Target, the HTH domain of a DauR-like transcriptional regulator from Dermacoccaceae: MSESSSRLEDALSELLERVGGVVVSDPQPDDVPITFDGSTIHVRVPAAEHDLSDGLSRLIQSVETELGAPLSSLPRAQKQHAVRLLEERGAFEMRRSAETVAEAMNLSRFTIYNYLNRMRESS

Starting minibinder, 84 residues: SEEEKEEALEELEEEINAILKRYRDKPLGRLMLLLFRREGVEPLKRSLKKFIKMMAELGDDEEGYRMAIALLEIIRRYERVKAQ

Here is the predicted structure of the unmutated complex.
Amino acid sequence: MSESSSRLEDALSELLERVGGVVVSDPQPDDVPITFDGSTIHVRVPAAEHDLSDGLSRLIQSVETELGAPLSSLPRAQKQHAVRLLEERGAFEMRRSAETVAEAMNLSRFTIYNYLNRMRESS
Amino acid sequence: SEEEKEEALEELEEEINAILKRYRDKPLGRLMLLLFRREGVEPLKRSLKKFIKMMAELGDDEEGYRMAIALLEIIRRYERVKAQ
């Protein structure tokens, strides 16, 4: 293993651990090739963690249709309102829903949790 | 006010997302976007610092280096707002 490849793996070790990625020696077409200083490693990220479920996708799309805009383009108050609508429709009972909604809104999942917590405190 | 602080933090999160989205066609950019969305600002900051250190030693990816520097500047602003 080259010194550059070892440095790359070390620099990425926490990132890979947190996203569930692994360095693989027998790359497949969907694996992520990272090239640095002439060295390439291949990283496999579980595909299921990237997929939007059909149910969650439909709920997000229904709220976007109702509010007339993509979630990412909404003003803050309407993003909070969208989170309320999604919560009422069961979106956050689904796996990785906060992460998926955060992606749709250009926010982190922790901000989505903050919105949900604020709503629950006021109810 | 606390509401103004929260709004400022959210705007900075949107800036981080915007930069990372521009680089999502690059493998490292895609992974860092996933890291940010899943784990937030602090693990992203740590990963960027390791990347910058490696880039400074090897000098191989100028575009990635500039991305990492831009992100760290926004993260610095994020931290200042959060500490208020």

The site had two main parts. Binder helix 1 lay against a polar surface that included target Arg76, Lys79, Asn106, Ser108 and Tyr115. Helices 2 and 3 covered a largely hydrophobic patch around target Leu15, Val19 and Phe36, with the end of helix 2 among target Arg18, Arg96, Glu99, Glu103 and Arg109. All structures and outcomes here were computed, and none was measured. Each design was compared with the parent sequence, meaning the best one up to that point.

Adding E14F/M55A to the binder was predicted to make binding about the same, and the parent sequence was kept. In helix 1, Phe14 gave up the glutamate's salt bridge to target Lys79 but still lay against target Asn106. In helix 3, Ala55 touched target Phe36 as the methionine had. Neither the bridge nor the long side chain seemed essential, although opposing effects could have cancelled.

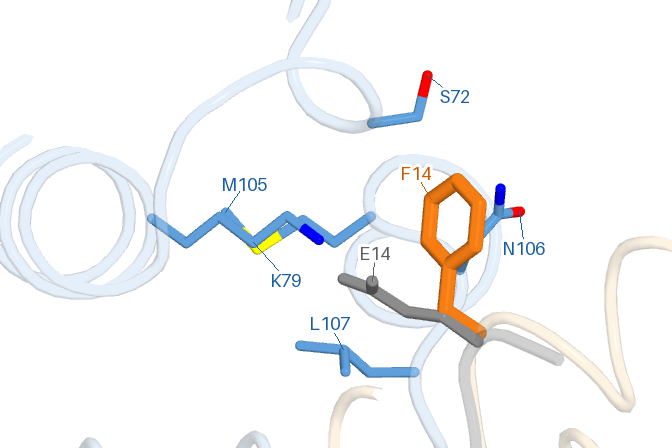
E14F near target Lys79 and Asn106, with the old side chain gray, the new one orange and target residues blue. Here and below, any dashes link polar atoms that lie close in one sampled model; the text goes by what most predictions agree on, which may be fewer bonds.

E13A/L58I was computed to be unfavorable for binding and was dropped. Glu13, in helix 1, had hydrogen-bonded to target Ser108 and Thr111, whereas alanine could only rest against target Phe110. In helix 3, Ile58 kept the leucine's contacts with target Phe36 and Asp37 but no longer reached target Arg7. Binder Glu6 also lost its salt bridges, so the cost could have arisen in several places.

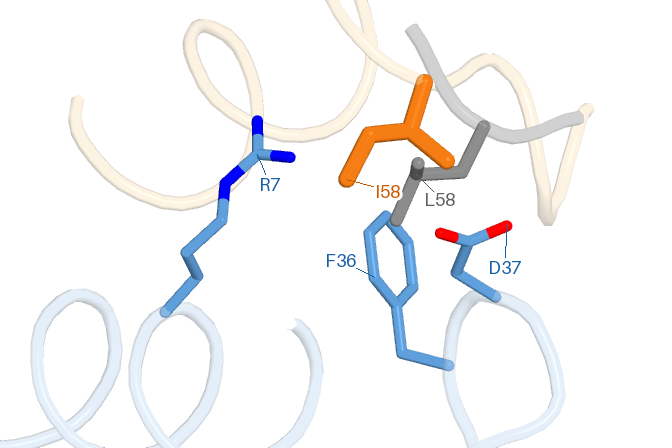
L58I with target Arg7, Phe36 and Asp37.

With N17V/R38D in place, the modelled binder appeared to outbind the parent sequence by a wide margin, and it became the new parent. Arg38, in helix 2, had paired with target Glu99 but sat close to the positive target Arg96. Aspartate reversed this, forming a salt bridge with Arg96 while lying near Glu99, and kept the backbone hydrogen bond to target Arg109. A negative charge plausibly suited this arginine-rich corner better. In helix 1, Val17 still packed against target Asn106 without the asparagine's hydrogen bond. The contribution of each substitution could not be separated.

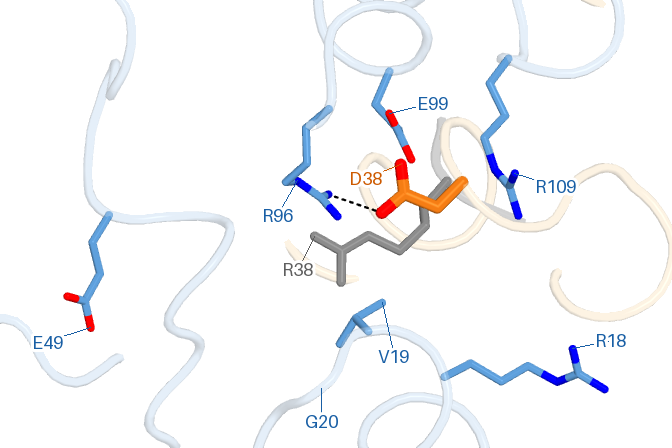
R38D among target Arg96, Glu99 and Arg109.

For predicted binding, R30F/G40M was very harmful, and it was discarded. Arg30 in helix 2 had only grazed target Val32, and Gly40 in the following loop had only grazed target Phe110. The new design could not be placed on the target with confidence, so there were no reliable contacts to explain the result. Glycine often allows turns that other residues strain to make, which was one possible cause.

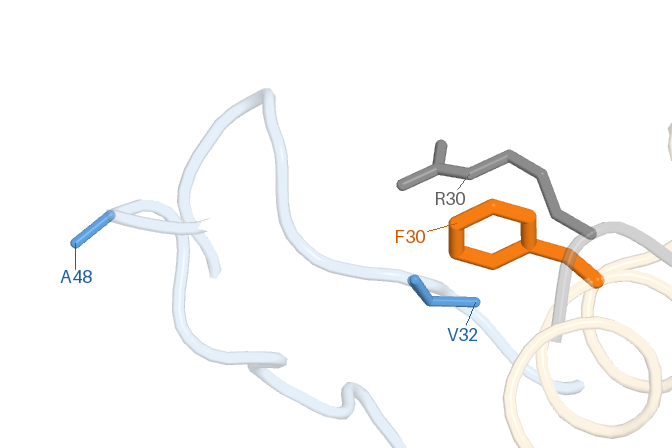
R30F near target Val32 and Ala48.

Adding E13D/R30Y was expected to make binding much weaker, so the parent sequence stayed. Asp13, one methylene shorter than glutamate, kept the hydrogen bond to target Thr111 but lost those to target Ser108. Tyr30 settled against target Val32, which the arginine had scarcely reached. Both replacements of Glu13 had removed the Ser108 bonds, suggesting that its reach mattered, although both designs with an aromatic residue at binder position 30 had also fared badly.

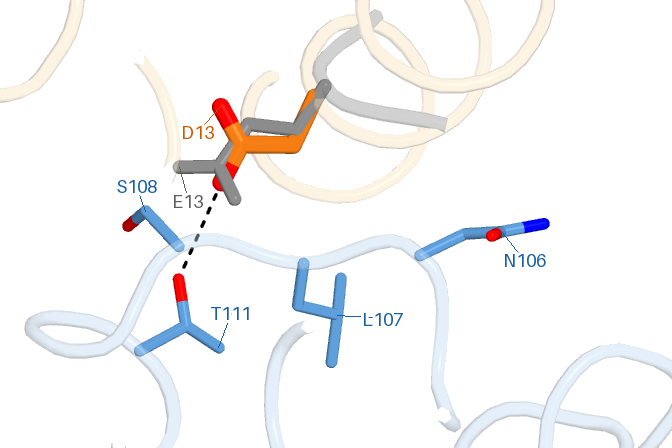
E13D with target Ser108 and Thr111.

L31M/E39G, both in helix 2, came out as strongly unfavorable in the prediction and was not kept. Met31 retained the leucine's contacts with target Leu15 and Ile34 and extended to target Val43. Gly39 lost the glutamate's packing and salt bridge with target Arg18. That loss, perhaps together with glycine's tendency to loosen a helix, was a likely contributor.

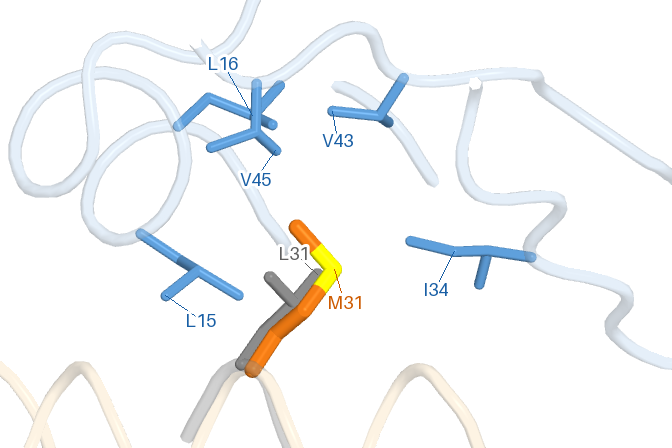
L31M among target Leu15, Ile34 and Val43.

With E6R/E39Y in place, the binder appeared to underperform the parent sequence in the model, and the pair was dropped. In helix 1, Glu6 had formed salt bridges with target Arg76 and Arg118; arginine broke them and put a positive charge next to Arg118. Tyr39 packed against target Arg18 and hydrogen-bonded to its backbone but could not pair with its charge. Each substitution took an acid away from a basic surface, which probably explained the decline.

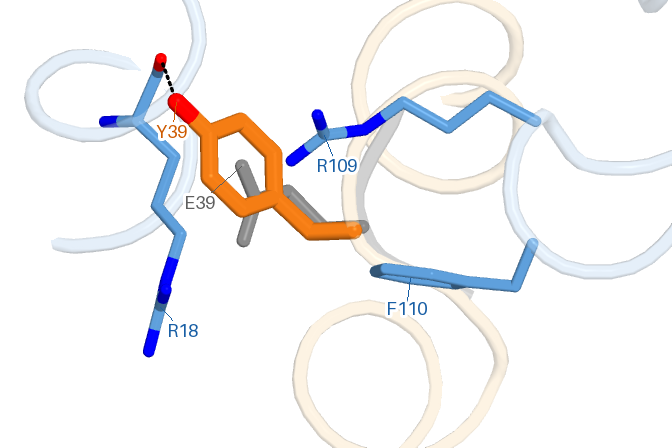
E39Y with target Arg18, Arg109 and Phe110.

For computed binding, V17I/K21E in helix 1 was severely harmful, and the parent sequence was retained. Val17 had rested on target Asn106, while Lys21 had hydrogen-bonded to that residue and to the backbone of target Glu103. The new complex was too uncertain for its contacts to be read. Glutamate could not donate hydrogen bonds as lysine did and might have been repelled by Glu103, but crowding by isoleucine was also possible.

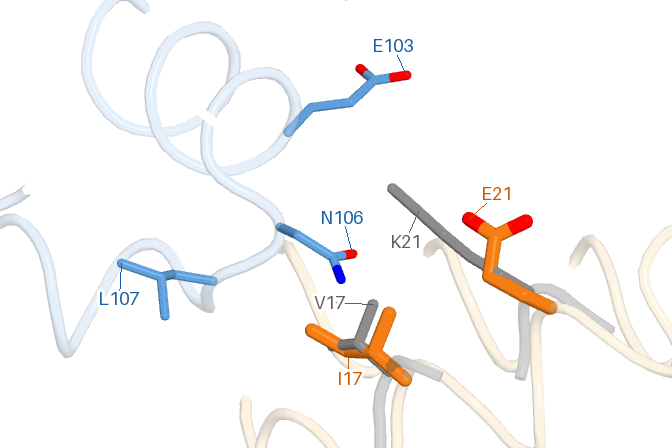
V17I/K21E near target Glu103, Asn106 and Leu107.

Adding E3D/E39L was predicted to weaken binding, and it was not carried forward. Asp3, early in helix 1, preserved the glutamate's salt bridge to target Arg76. Leu39 still lay against target Arg18 but had no charge to offer it. Glycine, tyrosine and leucine at binder position 39 had all removed this bridge in poorer designs, suggesting that packing alone could not replace the acid.

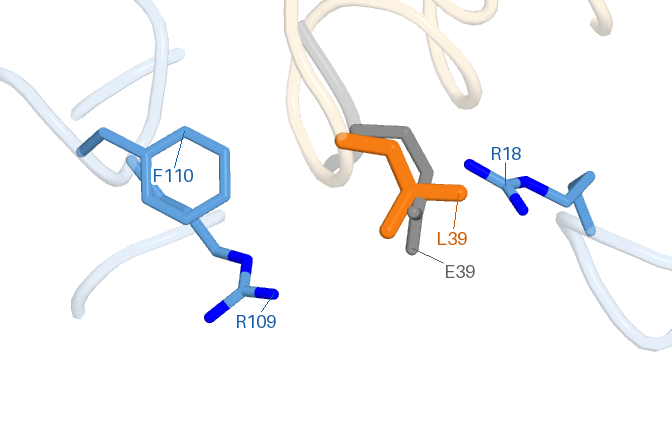
E39L with target Arg18, Arg109 and Phe110.

R37Y/S47F was computed to be favorable for binding, and this design became the parent sequence. In helix 2, Tyr37 gave up the arginine's salt bridge to target Glu103 but still packed against that residue and kept the backbone hydrogen bond to target Arg109. It also removed a positive charge from beside target Arg96. In helix 3, Ser47 had hardly reached target Leu15, whereas phenylalanine packed against both target Leu12 and Leu15. Less repulsion and better hydrophobic burial could each have helped.

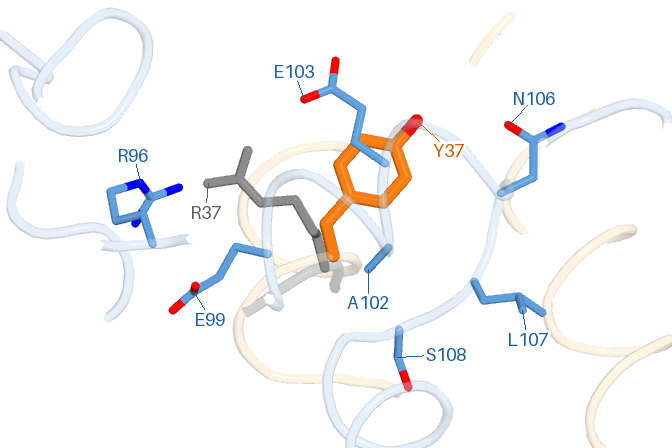
R37Y near target Arg96, Glu99 and Glu103.

With L28W/Y37R in place, the modelled binder appeared to bind less well than the parent sequence, which was kept. Leu28, in helix 2, had only brushed target Leu12 and Ile34; tryptophan packed against both and against target Leu8. The restored Arg37 formed salt bridges with target Asp51 and Glu103 but again sat near target Arg96. Repulsion there, or a poor fit of the bulky ring, might have outweighed the added contacts.

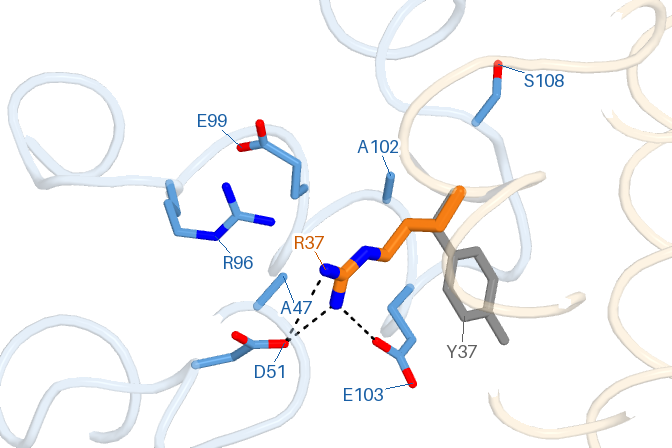
Y37R with target Asp51, Arg96 and Glu103.

For predicted binding, L31W/Y37R was harmful, and it was set aside. Trp31 spread beyond target Leu15 and Ile34 to neighbors including Leu16, Val19 and Val43, while binder Leu35 lost touch with target Val19. Arg37 once more paired with target Glu103 at the price of approaching target Arg96. Both reversions were consistent with a preference for tyrosine, but each came with a tryptophan that could have been responsible.

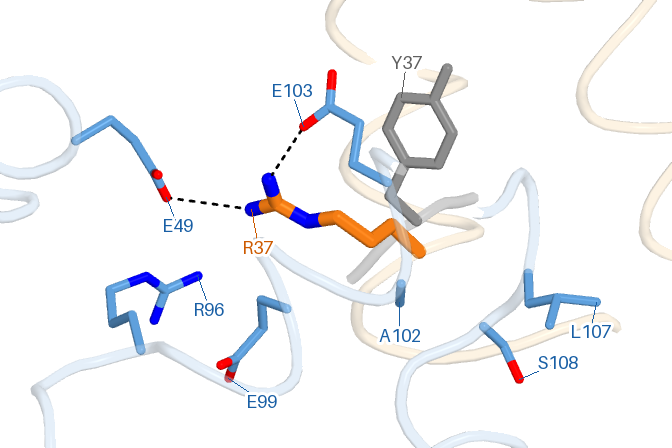
Y37R with target Arg96, Glu99 and Glu103.

Adding E10T/D38W was expected to make binding far weaker, and the parent sequence stayed. In helix 1, Thr10 kept a hydrogen bond to target Tyr115 but lost the glutamate's salt bridge to target Arg76, as did binder Glu3 and Glu6. Trp38 packed against target Val19 and Ala48 and hydrogen-bonded to target Glu103, but gave up the bridge to target Arg96. The new contacts apparently could not make up for the lost charge pairs.

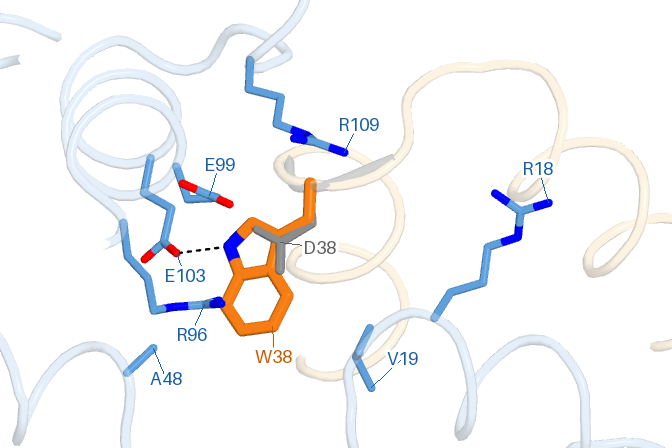
D38W among target Val19, Ala48, Arg96 and Glu103.

E14I/F36N was strongly unfavorable in the prediction and was discarded. Ile14 traded the salt bridge with target Lys79 for packing against target Leu107. In helix 2, binder Phe36 had lain against target Ser108, which asparagine barely reached, and binder Glu13 lost a hydrogen bond to the same serine. Because the Lys79 bridge had been lost without apparent cost in E14F/M55A, disruption around Ser108 or isoleucine's branched shape seemed a likelier cause.

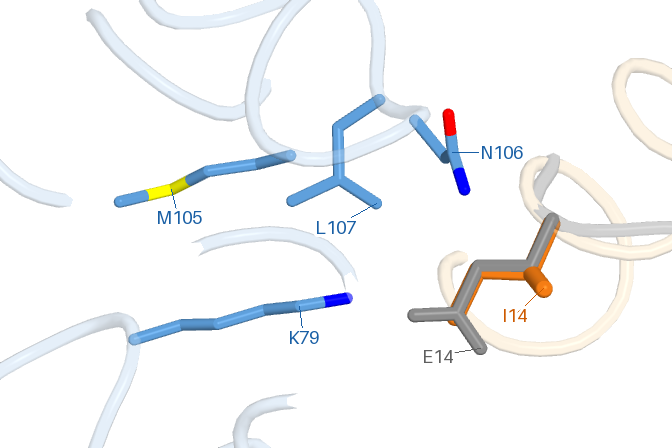
E14I with target Lys79 and Leu107.

With L35I/D38I in place, the binder appeared to fall short of the parent sequence in the model, and the pair was dropped. In helix 2, Ile35 kept the leucine's contacts with target Leu15 and Val19 but lost target Arg18. Ile38 packed against target Val19 and Glu99 with no salt bridge to target Arg96. Binder Glu39 also lost its bridge to target Arg109, so weaker charge pairing was a plausible explanation.

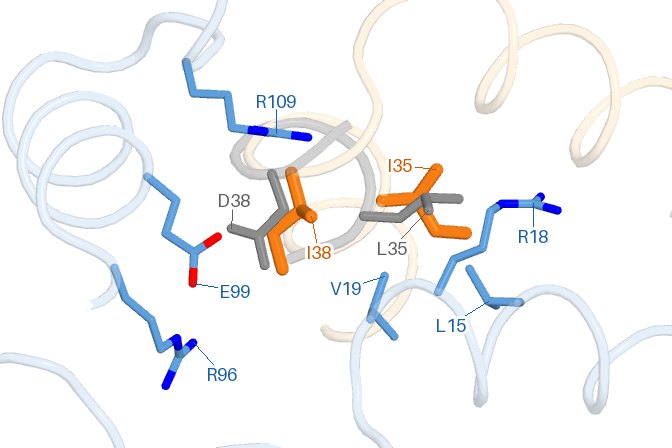
L35I/D38I with target Leu15, Arg18, Val19 and Arg96.

For computed binding, E14Q/L34A was harmful, and the parent sequence was retained. Gln14 replaced the salt bridge to target Lys79 with a hydrogen bond and packed against target Asn106 and Leu107. In helix 2, Ala34 was too short to keep the leucine's hold on target Val19. Since the charge at binder position 14 had earlier seemed dispensable, the lost hydrophobic contact was the more likely cause.

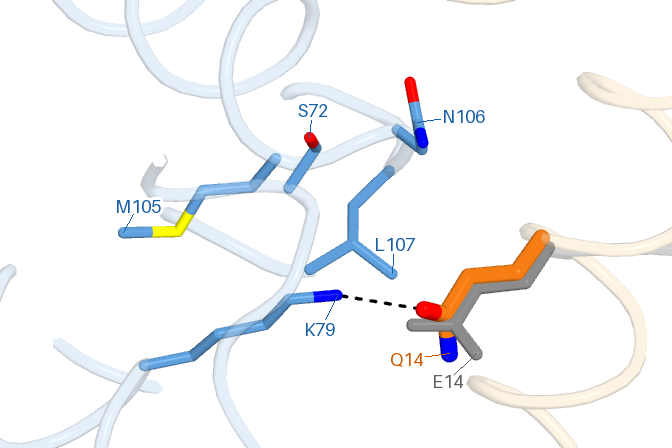
E14Q with target Lys79, Asn106 and Leu107.

Adding L34V/D38E was predicted to make binding weaker, and it was not kept. Val34 still touched target Val19, and Glu38 preserved the salt bridge to target Arg96 and the backbone bond to target Arg109. These nearly unchanged contacts did not explain the decline.

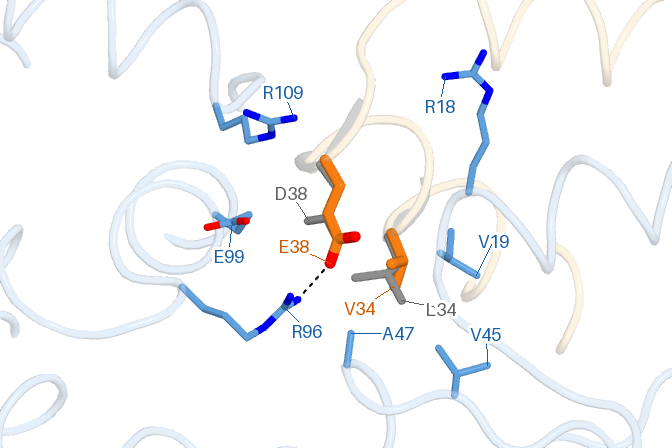
L34V/D38E with target Val19, Arg96 and Arg109.

The best design overall carried N17V/R37Y/R38D/S47F. It was predicted to bind far better than the starting design, with a confidently modelled interface.

Final sequence: SEEEKEEALEELEEEIVAILKRYRDKPLGRLMLLLFYDEGVEPLKRFLKKFIKMMAELGDDEEGYRMAIALLEIIRRYERVKAQ

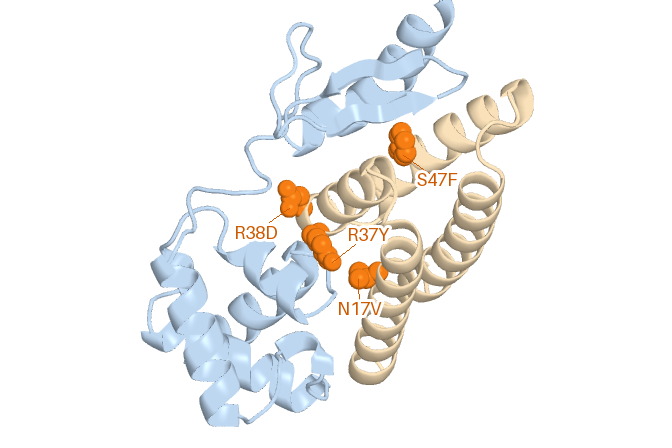
The final complex, with the target pale blue, the binder pale orange and the side chains that differ from the start as orange spheres.

The predictions favored acids facing the target's arginines: binder Glu3, Glu6 and Glu10 around target Arg76 and Arg118, Asp38 at target Arg96, and Glu39 at target Arg18 and Arg109. They also favored binder Glu13, long enough to hydrogen-bond with target Ser108, and Val17 and Lys21 against target Asn106. Aromatic residues were preferred at binder positions 36 and 37, against target Ser108 and Glu103. On the hydrophobic patch, binder Leu31, Leu34, Leu35 and Phe47 covered target Leu12, Leu15 and Val19.

Because substitutions were always made in pairs, these preferences remained inferences. The predictions argued against positive charge near target Arg96 or Arg118, neutralizing binder position 39, shortening position 13 or 34, aromatic residues at position 30, and enlarging position 28 or 31 simply to add contacts.